Client: Which surface of the target does this binder cover?

Consultant: The target is shikimate kinase from the Terrabacteria group. The 83-residue minibinder lies across several of its helices and loops, covering hydrophobic patches bordered by charged side chains. All structures and binding effects here are predictions from modelled interfaces, not measurements.

Client: Here is the target sequence: MQNIILTGFMGTGKTTVGRLLAEKLKLPFVDVDAAIEAREGTSINDIFAQKGEAYFRRLETEVLREILAQDGQVIAAGGGILLKEENREMLRRRGKLVCLTASPAVIFQRLQSKKDRPLLSASPSVMKERIEQLLAARESLYRQVAIQVNTDFKEPEEVAAAIAALINETGI

And the starting binder: MPRSDLTPEERRLARVLERAFRRRGIDPPENEPPEEREAILEIAARLAAAGEGSDLWEVLMVVTGKPKDAQDLMRVLREAARE

In silico complex, binder last:
């Protein structure tokens, strides 16, 4: 069985949905960020703080290559995984890539944990605009992903079930 | 300014971030209401306390728009967490 790789911007629920999908399909679950931490013996926070983004992206590619040497996994990958062409090629060859999407407003609400802020403040338009700018910068990369699943206002279980159904239908 | 759902550590990290914003002169978006800035800093503090480094990086990039500023804020948060 091929690998199933979940990616998408922050706040789309990749890890939670990935775990549920792996349980549903009875496949192992792998989180790329967790694998990076295990390999380096330190947190992602520390890697970014001490070594910066360029170092993290090289490490991400190395760890991704190691993970993709095996088949039959559900893999959660960070939203930046598609920035490097080498990663895109490996993902295309080694499994079914699924992009989880969400609107900027939903992303912001999810990042605020359980708290709803509309009663105490105006709409968080500045944060939403910045999220839109980052999504726009990645839009062409996300659009190249054949399977896209919108997560707006859906429970993680519902999203996992939709992905499982799409994978069966496509046979890719 | 609802801060009742933050842990003491999250609240501390949010204050550290706020001071770092001011000291480093990171340019806030024009017409940003104080509540939106506070919410953004609280999100970053929660992600830092939870060890969610990839999402924290993305939020700091959203807030700063510049990799160097985002890395500087990551360093501030790392230093504060080790204290």
């Amino acid at each position: 069985m091929q690998n199933i790789i979940l990616t998408g911007f922050m706040g789309t629920g990749k890890t939670t949905v990935g775990r549920l999908l792996a349980e549903k399909l009875k496949l192992p679950f792998v989180d790329v960020d967790a694998a990076i931490e295990a390999r380096e013996g330190t947190s992602i926070n520390d890697i970014f703080a001490q070594k910066g983004e360029a170092y993290f992206r090289r490490l991400e590619t190395e760890v991704l290559r190691e993970i993709l040497a095996q088949d039959g996994q559900v893999i959660a990958a960070g939203g930046g995984i598609l920035l490097k062409e080498e990663n895109r090629e490996m993902l295309r060859r080694r499994g079914k890539l699924v992009c989880l999407t969400a609107s900027p407003a939903v992303i912001f609400q999810r990042l605020q944990s359980k708290k709803d802020r509309p009663l105490l403040s105006a709409s968080p338009s500045v944060m939403k605009e910045r999220i839109e700018q980052l999504l726009a910068a990645r839009e062409s990369l996300y659009r190249q992903v054949a399977i896209q699943v919108n997560t707006d206002f859906k429970e993680p279980e519902e999203v996992a079930a939709a992905i499982a159904a799409l994978i069966n239908e496509t046979g890719i | 300014m609802p801060r009742s759902d933050l842990t003491p550590e999250e609240r501390r990290l949010a204050r550290v971030l706020e001071r770092a914003f001011r000291r480093r002169g990171i340019d806030p978006p024009e017409n940003e209401p104080p509540e939106e800035r506070e919410a953004i800093l609280e999100i970053a503090a929660r992600l830092a306390a939870a060890g969610e480094g990839s999402d924290l990086w993305e939020v700091l990039m959203v807030v700063t728009g510049k990799p160097k500023d985002a890395q500087d804020l990551m360093r501030v948060l790392r230093e504060a967490a080790r204290e």

Call the best design so far the template. What does trial 1, S4→Y/A39→T/S54→K/W57→R, do?

Consultant: Predicted binding is far weaker, so the template stays. Binder S54 originally hydrogen-bonds to target D33, and W57 rests against target F48 and E53. The variant cannot be placed reliably. Two long, charged side chains may fit this patch poorly, but neither is tested alone.

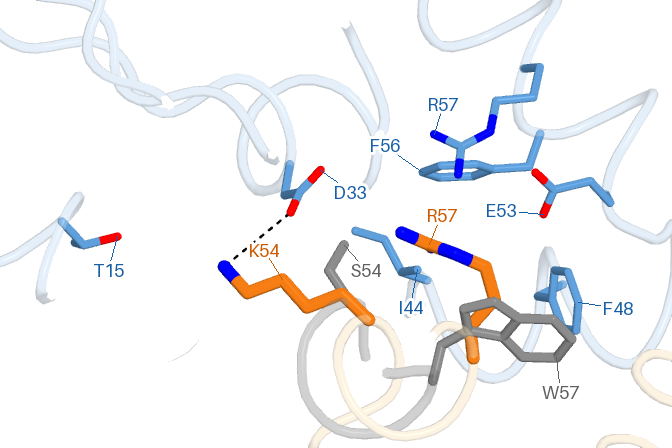
W57→R/S54→K near target D33, F48 and E53, with old side chains gray, new ones orange and target residues blue. Dashes in these pictures mark polar contacts in a single prediction; the text goes by what most predictions agree on, which may be fewer bonds.

Client: Trial 2 is V62→L/A81→R. How does it fare?

Consultant: It scores above the template and replaces it. Like valine, binder L62 meets target M127, R130 and L134, but it trades I131 for M10 and adds a backbone hydrogen bond to R130. Binder R81 only grazes target N45. The longer leucine plausibly fills the hydrophobic patch better, though the gain belongs to the pair.

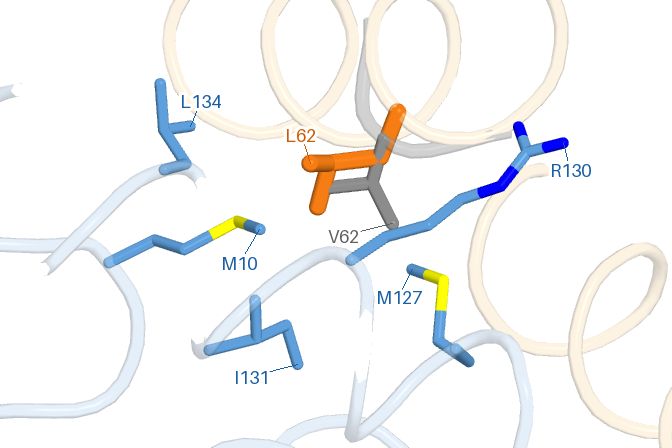
V62→L among target M10, M127, R130, I131 and L134.

Client: And trial 3, D5→Y/E36→D/R46→S/L56→H?

Consultant: That set is predicted to be very damaging and is dropped. The binder shifts position. Its E36 hydrogen-bonds to target S125, whereas the shorter aspartate merely brushes V126. Binder S46 lies against target L120, without arginine's hydrogen bond to the Q112 backbone. Lost reach may matter at both sites. Binder Y5 and H56 make no lasting contact.

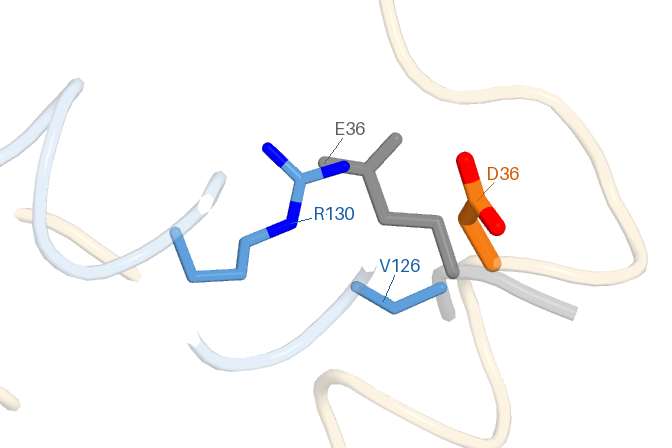
E36→D near target V126 and R130, with the old binder laid onto the new pose.

Client: What about trial 4, P28→L/E32→M/S54→T?

Consultant: Predicted binding is stronger, and all three edits carry forward. Binder E32 hardly reaches target V126, while methionine settles against both V126 and M127, a likely better match for these nonpolar residues. Binder T54 keeps a hydroxyl and the hydrogen bond to target D33. Binder L28 has no persistent partner.

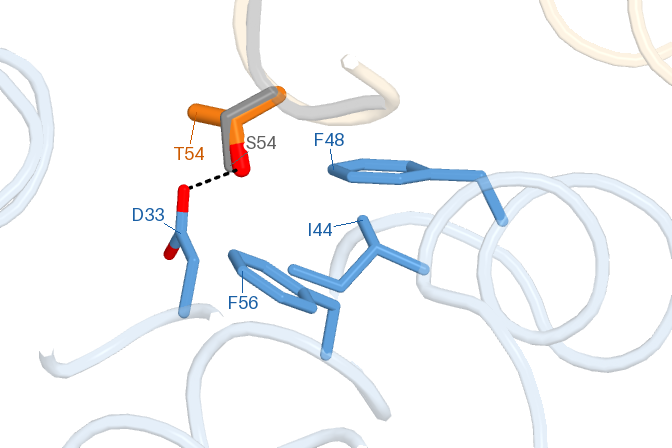
S54→T beside target D33, I44, F48 and F56.

Client: Trial 5 makes S4→R/E30→P/K68→E. What happens?

Consultant: It scores about level with the template, which stays. None of the original residues holds a target contact, and afterwards only binder R4 skims target D116. These positions probably lie too far from the interface to matter much.

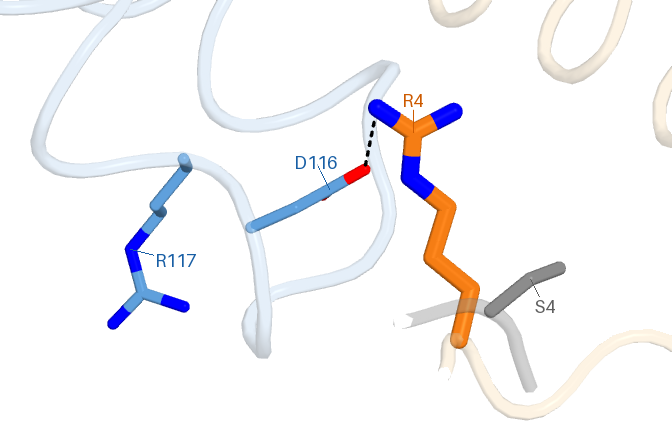
S4→R near target D116 and R117.

Client: How about trial 6, P29→F/A48→Q/E52→R/E83→R?

Consultant: The combination is predicted to be advantageous and becomes the template. Binder A48 hydrogen-bonds to target N45 through its backbone, whereas glutamine offers a side-chain amide. Binder F29 gives up proline's contacts with target V126 and R130, but neighbouring L28 takes them over. Binder R52 stays marginal and R83 has no steady partner. The amide or the repacking could explain the gain.

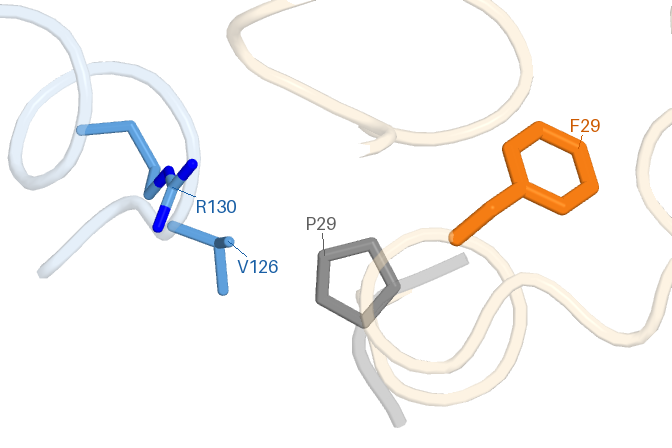
P29→F near target V126 and R130.

Client: Trial 7 is Q48→A/T54→P/W57→F/L62→V.

Consultant: It scores far below the template and is set aside. Binder P54 touches target I44 but has no hydroxyl for D33. Binder A48 returns to a backbone bond with target N45, and V62 loses target F9. Binder F57 keeps tryptophan's partners with a smaller ring. Several losses may add up.

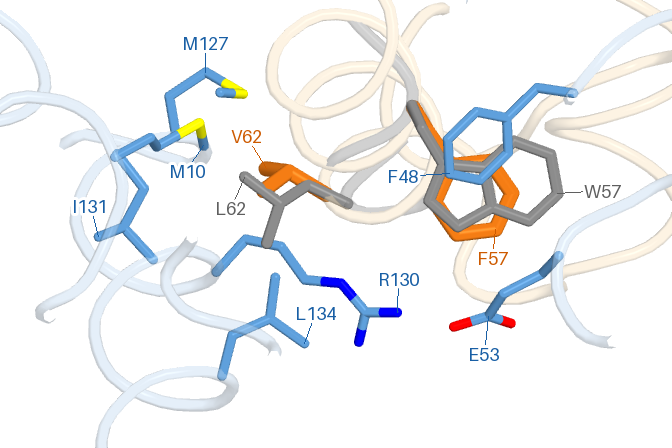
L62→V/W57→F with target F48, E53, M127 and L134.

Client: What comes of trial 8, I43→F/R46→Q/E58→W/L62→V?

Consultant: Much weaker predicted binding, so nothing is kept. Binder E58 forms salt bridges with target R57 and R138. Tryptophan gains hydrophobic neighbours, including target F9 and I107, but cannot pair with those charges, which may be costly. Meanwhile binder F43 loses target F108 and Q112, Q46 loses the bond to target Q112, and V62 again loses target F9.

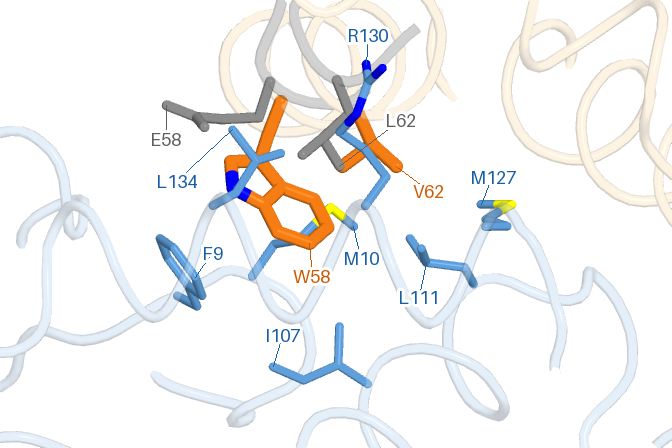
L62→V/E58→W among target F9, M10, I107, L111 and M127.

Client: And E36→Y/R78→H in trial 9?

Consultant: This pair scores below the template and is not adopted. Binder E36 hydrogen-bonds to target S125 and the backbone of V126 and M127, as suits a carboxylate at the start of a helix. Tyrosine bonds to the target backbone at A122 and S123 instead. Binder H78 replaces a salt bridge to target D46 with hydrogen bonds to D46 and Q50. Either exchange could be responsible.

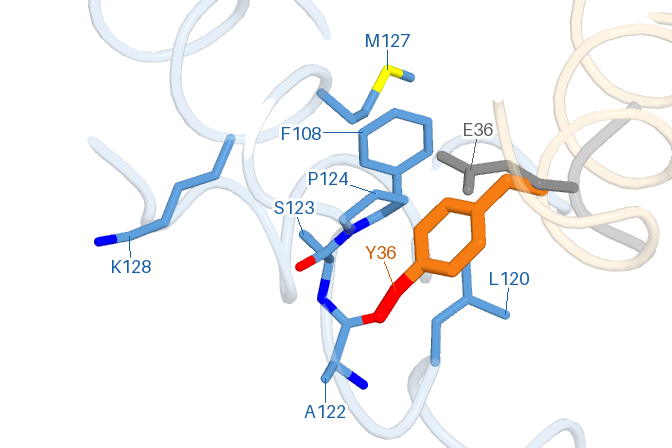
E36→Y near target L120, A122, S123 and P124.

Client: Trial 10 brings R3→I/E58→R/L62→Q/Q71→L.

Consultant: These are predicted to be severely damaging, and the template stands. No dependable arrangement emerges, so I can only infer causes. Binder R58 would face the target's arginines, Q62 would put a polar group in a hydrophobic patch, and L71 could not reproduce glutamine's hydrogen bond to the target A49 backbone.

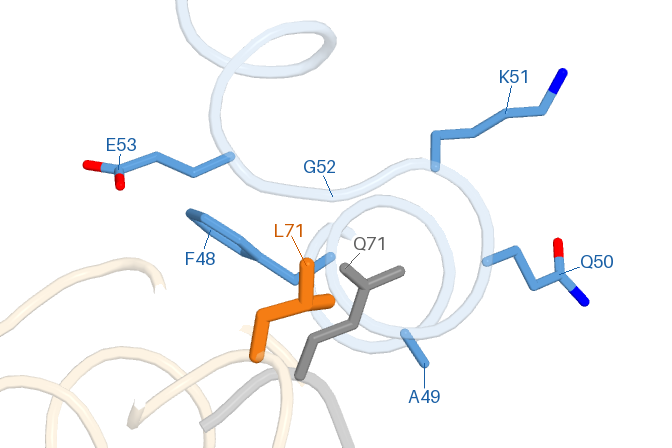
Q71→L near target A49 and Q50, with the variant laid onto the earlier design's pose.

Client: How does trial 11, E36→Q/I43→L/P67→L, compare?

Consultant: It falls far below the template and is discarded. Binder Q36 still touches target S125 but loses glutamate's hydrogen bonds, suggesting that charge matters as well as length. Binder I43 contacts target F108, L111 and Q112, while leucine retains only L111. Binder position 67 stays at the fringe.

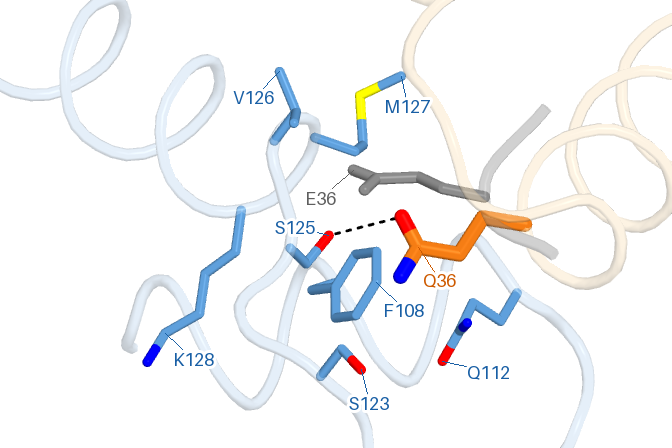
E36→Q beside target S125, V126 and M127.

Client: What of trial 12, E36→T/L62→F/V63→I/Q71→Y?

Consultant: Predicted binding is far weaker, leaving the template unchanged. The binder finds no convincing placement, so its new contacts are unknown. Its T36 may be too short for glutamate's hydrogen bonds, and its bulkier F62 and I63 may crowd target M127.

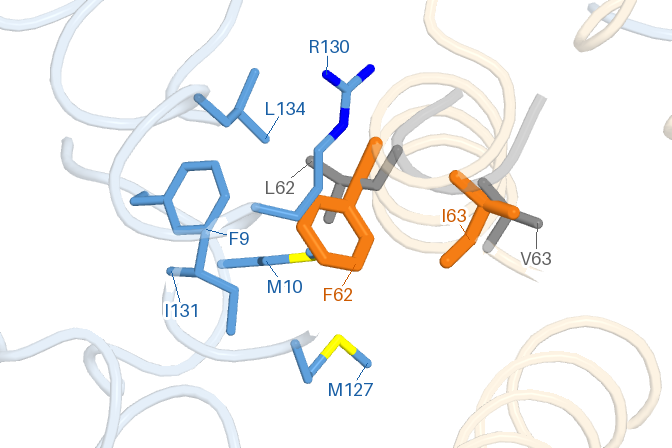
L62→F/V63→I near target F9, M127, R130 and L134.

Client: Trial 13 is R46→Y/E58→K/R78→Q.

Consultant: The set is predicted to be highly damaging and is rejected. Binder K58 puts a positive charge near target R138, where glutamate makes a salt bridge, so repulsion is a likely contributor. Binder Q78 touches target D46 without pairing charges, and Y46 exchanges the bond to target Q112 for contact with K114.

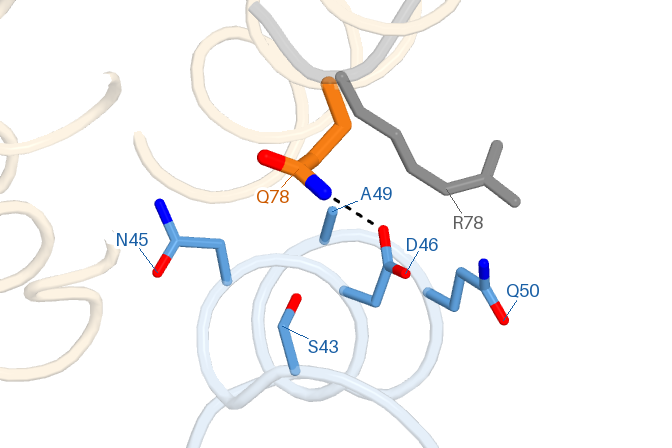
R78→Q near target N45, D46, A49 and Q50.

Client: And trial 14, I40→Q/R75→D?

Consultant: Predicted binding is weaker, so neither edit stays. Binder Q40 still meets target M127, though its polar amide probably suits methionine less. Binder D75 nearly loses arginine's contact with target A49. The salt bridge to target D46 also passes from binder R78 to R81.

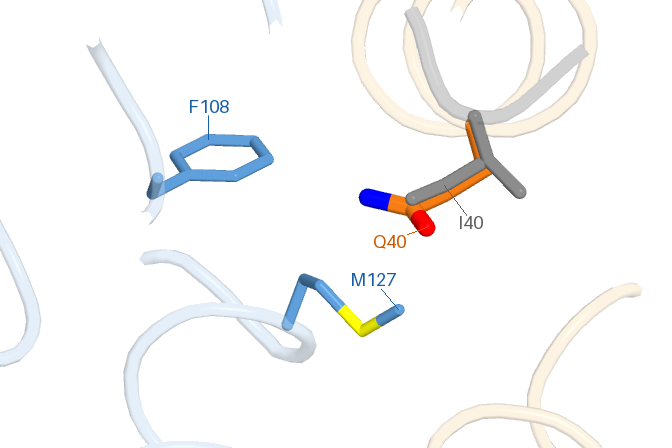
I40→Q beside target F108 and M127.

Client: What does I43→F/Q48→A/T54→P/W57→F do in trial 15?

Consultant: It scores far below the template, which remains. Binder P54 gains nonpolar contacts but loses the bond to target D33, F43 retains only target L111, and A48 and F57 behave as in trial 7. Binder L62 is intact here, so keeping it does not offset these edits.

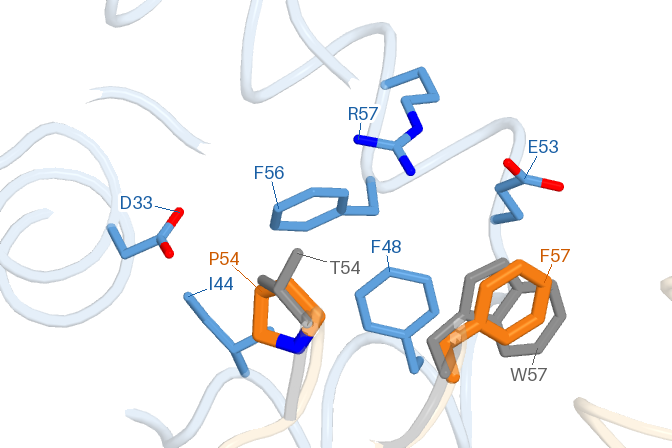
T54→P/W57→F among target D33, I44, F48, E53 and F56.

Client: Trial 16 makes R3→N/I43→V/D55→Q/R78→I. What is the result?

Consultant: These are predicted to be tolerated, with no clear change, and the template stays. Binder V43 keeps target L111 and Q112 but loses F108, Q55 loosens contact with target M10, and N3 has no partner. Binder I78 cannot form the salt bridge to target D46, but binder R81 takes it up, perhaps compensating.

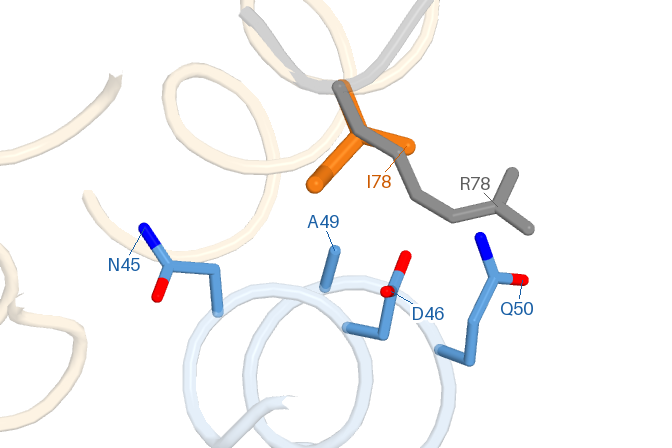
R78→I near target N45, D46, A49 and Q50.

Client: Which design is best overall?

Consultant: The template from trial 6, whose predicted binding is far stronger than the start's, with a confidently modelled interface. It carries P28→L/P29→F/E32→M/A48→Q/E52→R/S54→T/V62→L/A81→R/E83→R.

Its sequence is: MPRSDLTPEERRLARVLERAFRRRGIDLFENMPPEEREAILEIAARLQAAGRGTDLWEVLMLVTGKPKDAQDLMRVLREARRR

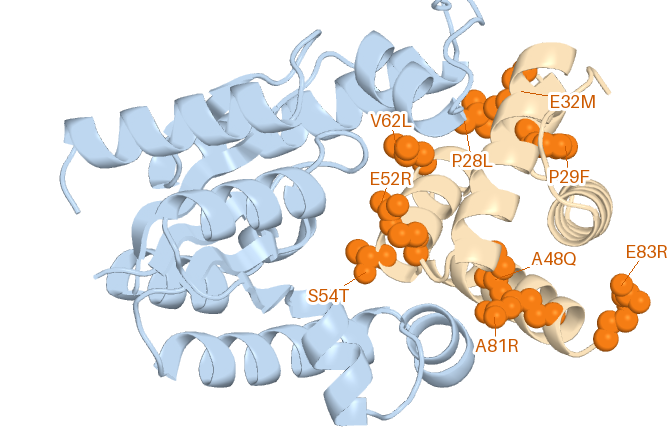
The whole final complex, with the target pale blue, the binder pale orange and side chains that differ from the start as orange spheres.

Client: So what does this target want from a binder?

Consultant: Because the edits come in groups, individual preferences are inferred. The predictions favor nonpolar binder residues along the target helix from V126 to L134: leucine at 62, supported by L28, M32, I40 and V63. They also favor binder W57 against target F48, and a beta-branched isoleucine or valine at 43 against target L111.

Among polar contacts, they favor binder E36 for target S125 and the adjoining backbone, E58 for target R57 and R138, and a small hydroxyl side chain at 54 for target D33. Binder R46, Q48 and Q71 supply further hydrogen bonds, and an arginine at 78 or 81 can pair with target D46.

The predictions disfavor designs that replace either binder glutamate, especially with a positive charge at 58, or that put proline or lysine at 54, phenylalanine at 43, or a polar or aromatic residue at 62.